# Side-chain swaps in a minibinder for a hydrogenase expression/formation protein

The target is a bacterial hydrogenase expression/formation protein.

Target sequence: MFPELVQQLITTHHYPLLGESDVSEFINKHPYSVLFFCNDAKLFPETLDVAVILPELMSAFNGRIVPAIISRDDDMKVQRNYGFTTWPSLVFFKEGGYLGTISKVRDWDEYLDEIQTLIMSKPTTPPIKIALSQN

Starting binder sequence: MSESEKKFKEGQRERMKETIKRGEEAIKALKKLGIPVSEEKKKELEELKKEIKNPMALSSSRLSSLYRKLEILLEELKEELQ

Every structure and every effect on binding described here is predicted by computation rather than measured.

## 1. G11->A and S60->M

In the binder, G11 in helix 1 has no steady target contact, while S60 in helix 3 rests against target W108 and hydrogen-bonds to its backbone. What happens with the swaps G11->A and S60->M?

Result: Predicted binding is weaker than for the starting design, and no reliable pose emerges. Methionine lacks serine's hydrogen-bonding hydroxyl, a plausible cause, though the alanine may also contribute.

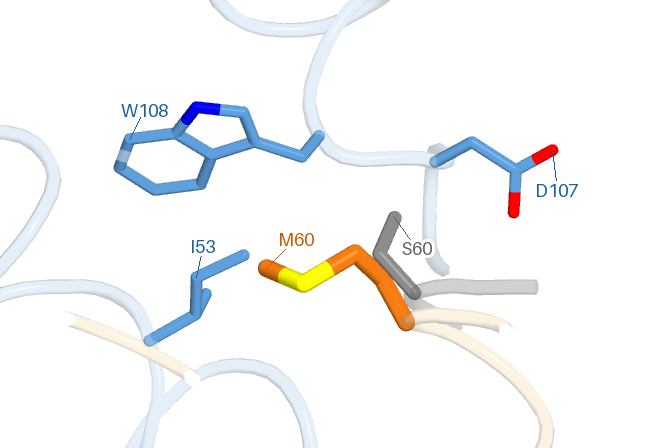
S60->M near target I53, D107 and W108, with the old side chain in gray, the new one in orange and target residues in blue. Dashes in these pictures mark polar contacts in a single prediction; a bond that most other predictions lack is treated as absent in the text.

## 2. S64->K and E71->V

Along the binder's helix 3, S64 touches target I53 and E71 lies against target L5. How does the design fare with S64->K and E71->V?

Result: It underperforms the start in silico, and its placement is uncertain. A long, charged lysine may fit poorly where a small serine meets the target's isoleucine, but this round cannot separate the swaps.

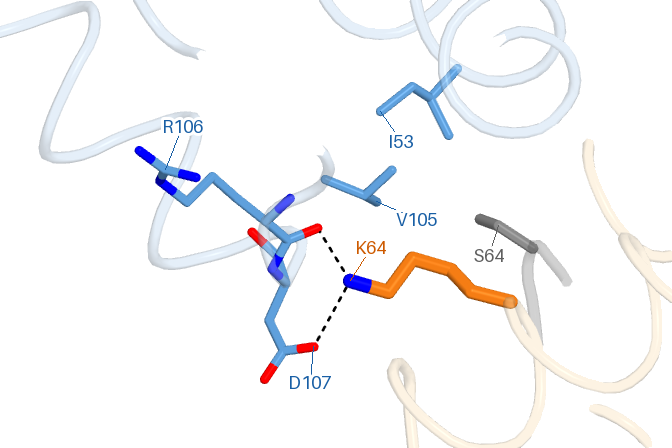
S64->K with target I53, V105, R106 and D107.

## 3. F8->Y and S61->T

Binder F8, in helix 1, nestles against target I53, E56 and W108. Binder S61, in helix 3, hydrogen-bonds to target D107 through both backbone and side chain. What do the conservative swaps F8->Y and S61->T do?

Result: Computed binding goes down, leaving no trustworthy pose. Tyrosine adds only a hydroxyl and threonine only a methyl group, so at least one site may have little room to spare.

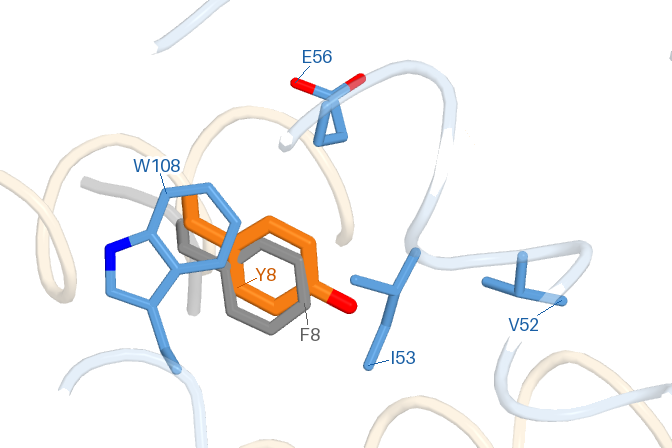
F8->Y among target V52, I53, E56 and W108.

## 4. S4->M and S59->M

S4, in the binder's helix 1, hydrogen-bonds to target W108, and the binder's loop residue S59 grazes target D107. What comes of S4->M and S59->M?

Result: Predicted affinity falls. The complex is too uncertain to show new contacts, but losing the polar link from binder S4 could be part of the cost.

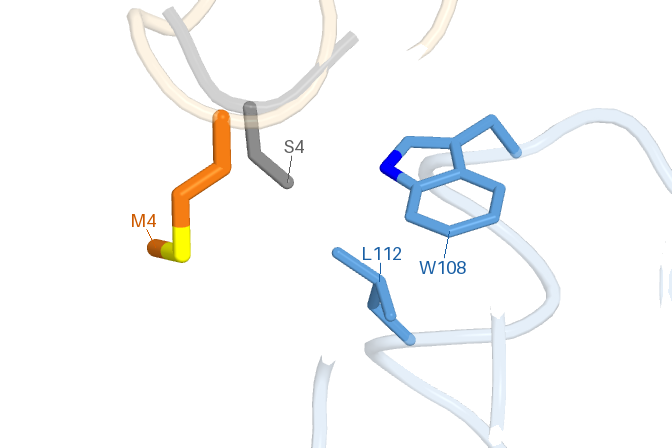
S4->M near target W108 and L112, with the variant laid onto the earlier design's pose.

## 5. S60->Y and S65->R

In helix 3, binder S60 bonds to the backbone of target W108, while binder S65 only brushes target D49. How do the larger side chains of S60->Y and S65->R play out?

Result: Predicted binding is reduced. Arginine could in principle pair with aspartate, but there is no dependable pose to support that. Tyrosine keeps a hydroxyl, yet probably holds it too far out to replace serine's.

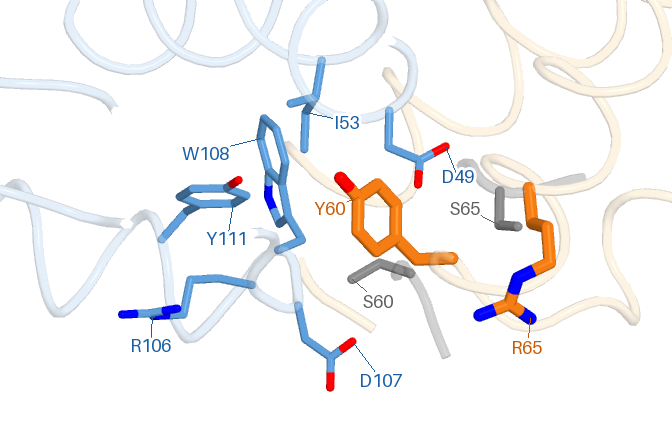
S60->Y and S65->R with target residues including D49, D107 and W108.

## 6. K41->F and S60->I

Binder K41, in helix 2, has no regular partner on the target, unlike binder S60 at target W108. What if both turn hydrophobic, through K41->F and S60->I?

Result: The variant underperforms in silico and finds no convincing position. Isoleucine's branched side chain cannot make serine's hydrogen bond, which may explain the loss, although the phenylalanine's share is unknown.

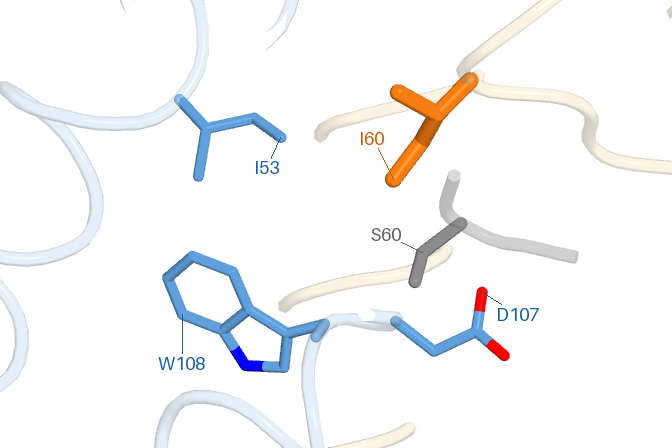
S60->I near target I53, D107 and W108, with the variant superimposed on the earlier design's pose.

## 7. R15->K and S60->L

R15, in the binder's helix 1, forms a salt bridge with target E56, and binder S60 meets target W108. Where do R15->K and S60->L take the design?

Result: Computed binding drops, and the pose is unresolved. Lysine keeps the positive charge with less reach, while leucine gives up the hydroxyl. Either change could loosen a polar contact.

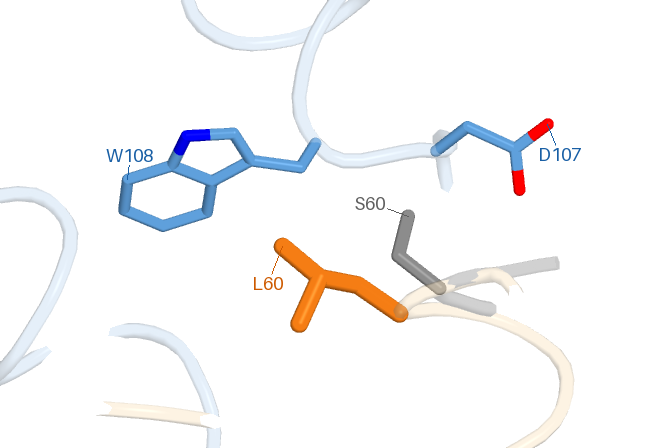
S60->L beside target D107 and W108.

## 8. S4->L and S61->N

Binder S4 and S61 hydrogen-bond to neighbouring target residues, W108 and D107 respectively. What is the effect of S4->L with S61->N?

Result: Predicted binding is weaker, so the start remains the best design so far. New contacts cannot be read reliably. Leucine's side chain cannot hydrogen-bond, and asparagine, though polar, may not match serine's geometry.

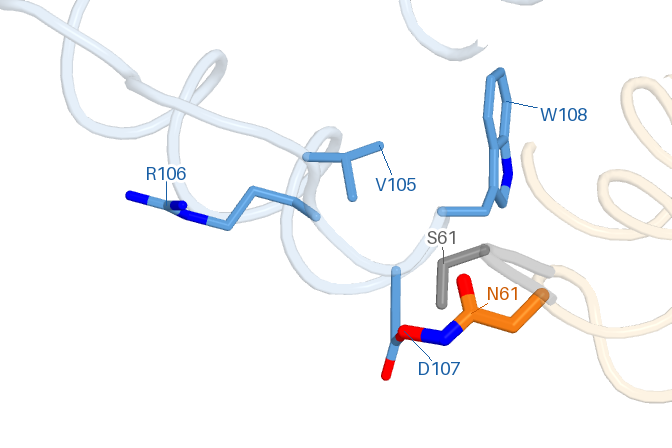
S61->N with target V105, R106, D107 and W108.

## 9. K28->E and E71->L

Binder K28, in helix 1, makes no lasting target contact, and binder E71 leans on target L5. How does the complex respond to K28->E and E71->L?

Result: Predicted affinity rises sharply, and both swaps are carried forward in the new best design so far. Binder L71 sits against target L5, while binder E28 stays out of contact. Elsewhere, binder R15 gains a contact with target V52, and binder S64 loses its contact with target I53.

A likely reason is that the target's leucine prefers a nonpolar neighbour to a charged glutamate, which is costly to shield from water. The charge reversal at binder position 28 comes in the same step, however, so neither swap can claim the gain alone.

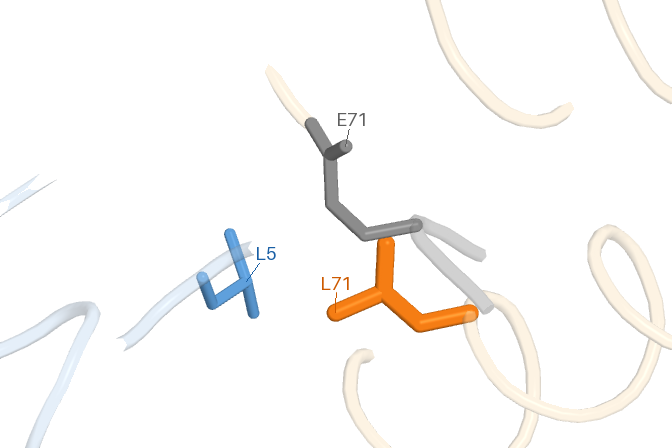
E71->L next to target L5.

## 10. E5->V and I72->L

Binder E5, in helix 1, touches target W108 and D109, placing its negative charge near the aspartate's. Binder I72, in helix 3, just reaches target L48. What follows from E5->V and I72->L?

Result: Predicted binding is much weaker than for the best design so far. Binder V5 still touches target W108 and D109, now without the like charge, and binder L72 settles against target L48. These contacts do not explain the loss.

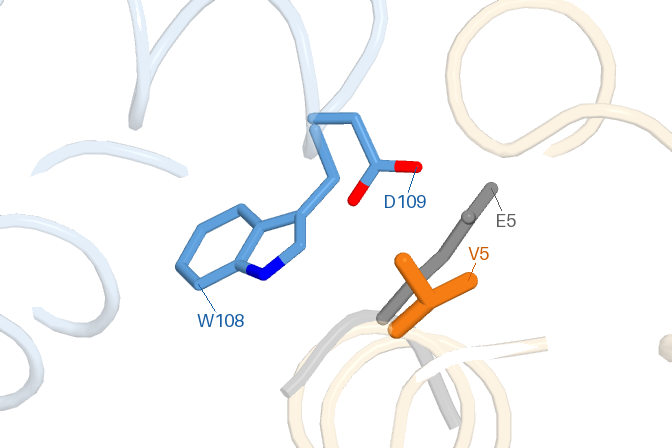
E5->V beside target W108 and D109.

## 11. S60->N and S65->N

Binder S60 still hydrogen-bonds to the backbone of target W108, and binder S65 skims target D49. What happens when both stay polar, with S60->N and S65->N?

Result: Computed binding goes down steeply, with no credible pose. Every replacement tried for binder S60 is larger and accompanies a loss, suggesting that small size matters as well as polarity. Each comes with a second swap, so this remains an inference.

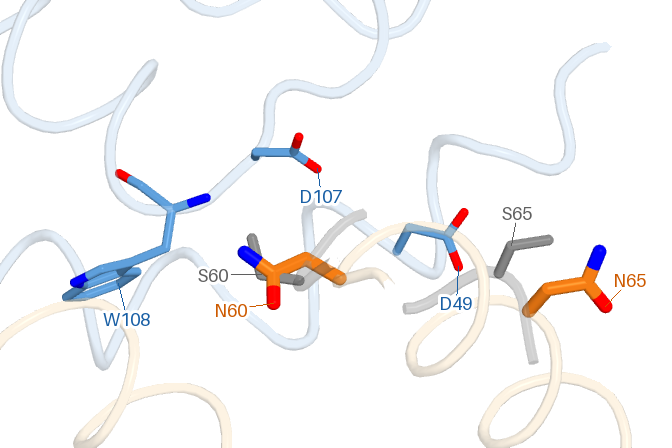
S60->N and S65->N with target D49, D107 and W108.

## 12. R22->E and E80->A

Neither R22 in the binder's helix 1 nor E80 in its helix 3 consistently touches the target. Do R22->E and E80->A make a difference?

Result: Predicted binding is improved, and both swaps join the best design so far. Neither new residue engages the target, so direct contacts offer no explanation. An effect on the binder's own helices or charge distribution is possible.

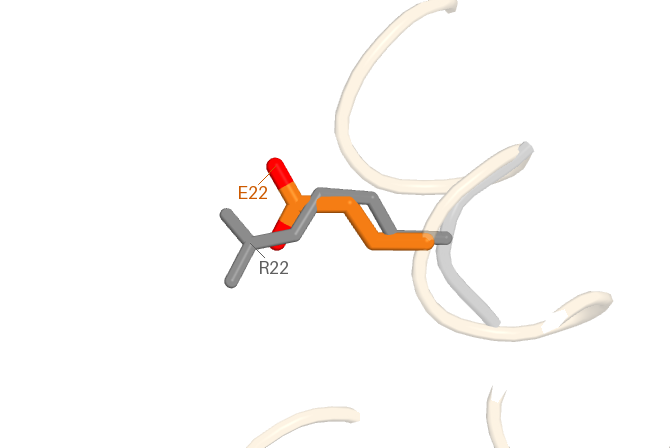
R22->E, with no target residue close enough to be drawn.

## 13. G23->T and L71->V

Binder G23, in helix 1, has no steady target contact, and in the best design so far L71 touches target L5 only lightly. What do G23->T and L71->V bring?

Result: The variant outperforms that design in silico, and both swaps are kept. Binder V71 now rests against target L5, while binder T23 stays off the interface. Compact valine may fit better, or replacing a flexible glycine may steady the fold. Valine's presence here also suggests that S64->K is the likelier problem in round 2, though the backgrounds differ.

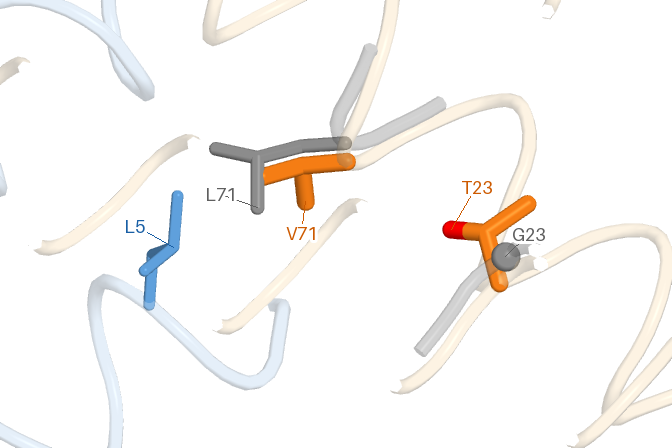
L71->V and G23->T, shown with target L5.

## 14. K42->S and L77->K

Binder K42 in helix 2 and L77 in helix 3 both lack a stable target partner. How do K42->S and L77->K compare with the best design so far?

Result: Predicted binding is essentially unchanged, and the swaps are not kept. The new residues also stay clear of the target, consistent with these positions tolerating some change.

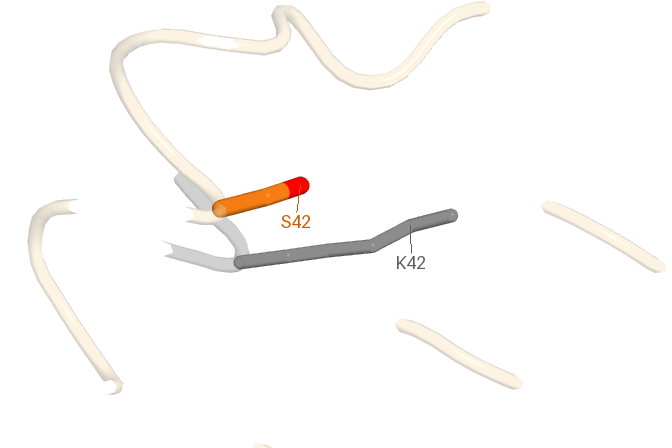
K42->S, with no target residue near enough to show.

## 15. Y67->E and R68->K

In helix 3, binder Y67 lies against target V52. Binder R68 stretches along target P45, E46, L48 and D49, forming a salt bridge with D49. What do Y67->E and R68->K change?

Result: Predicted affinity falls sharply, and the binder cannot be placed with confidence. Glutamate trades an aromatic surface for a negative charge near an already acidic helix. Lysine stays positive but lacks arginine's broad, flat tip. Both changes plausibly hurt.

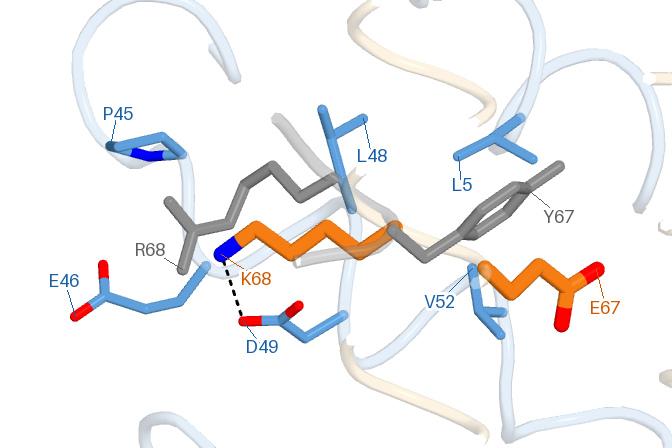
Y67->E and R68->K with target L5, P45, E46, L48, D49 and V52.

## 16. F8->Q and R15->M

Binder F8 contacts target I53, E56 and W108, while binder R15 touches target V52 and pairs with target E56. How does the design take F8->Q and R15->M?

Result: Predicted binding is greatly reduced, and the binder adopts a different pose. Its Q8 now meets target F44, T86 and K104 and hydrogen-bonds to the backbone of target W87. Its M15 touches target F44, M76 and W87. Removing the aromatic ring and the salt bridge together probably leaves helix 1 too little to hold the original site.

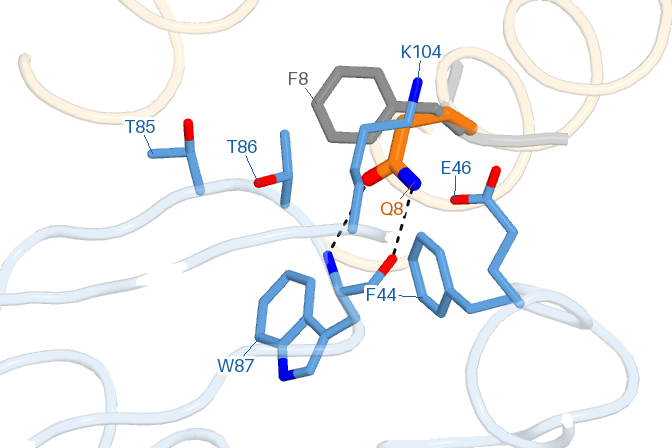
F8->Q near target residues including F44, T86, W87 and K104, with the old binder laid onto the new pose.

## 17. R68->M and E75->H

Binder R68 combines packing around target P45 and L48 with its salt bridge to target D49. Further along helix 3, binder E75 makes glancing contact with target E4. What is the outcome of R68->M and E75->H?

Result: The pair underperforms by a wide margin in silico, gives no dependable pose and is dropped. Methionine is long but uncharged, so it cannot keep the salt bridge. Together with round 15, this suggests that both arginine's charge and its shape matter, although neither round isolates it.

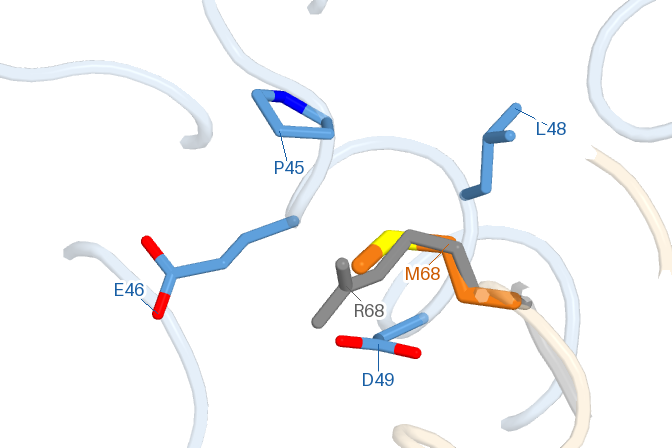
R68->M with target P45, E46, L48 and D49.

## What this target wants from a binder

The best design overall comes from round 13, with far stronger predicted binding than the start and a confidently modelled interface. It carries R22->E, G23->T, K28->E, E71->V (by way of leucine) and E80->A.

Final binder sequence: MSESEKKFKEGQRERMKETIKETEEAIEALKKLGIPVSEEKKKELEELKKEIKNPMALSSSRLSSLYRKLVILLEELKEALQ

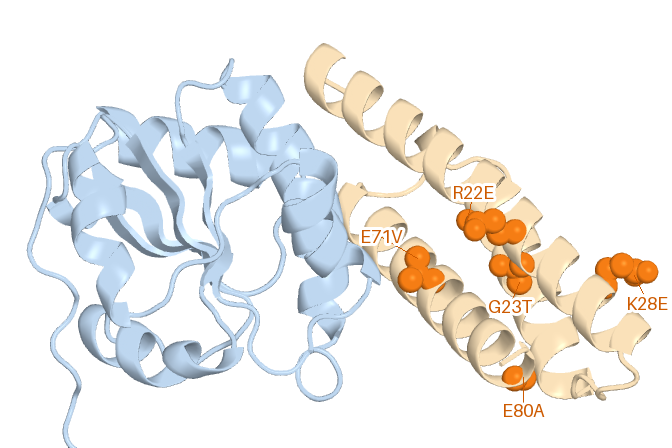
The whole final complex, with the target in pale blue, the binder in pale orange and side chains that differ from the start as orange spheres.

Around target D107 and W108, the predictions favor small hydrogen-bonding side chains: binder S4, S60 and S61, with binder S2 bonding to target D109 alongside. They also favor keeping the phenylalanine at binder position 8, which spans target I53, E56 and W108.

Along the target's stretch from P45 to E56, they favor arginines that both pack and pair charges, binder R15 with target E56 and binder R68 with target D49. Binder Y67 covers target V52, binder I72 meets target L48, and the small binder S64 now sits against target D49. Opposite target L5, the preferred designs have a nonpolar residue at binder position 71.

The predictions argue against enlarging the interface serines, replacing the contacting aromatics with polar residues, or assuming that lysine can stand in for arginine. Removing the like charge at binder E5 is no guaranteed gain either, while positions away from the target can matter. Because the swaps all come in pairs, these preferences are firmer as a pattern than for any single residue.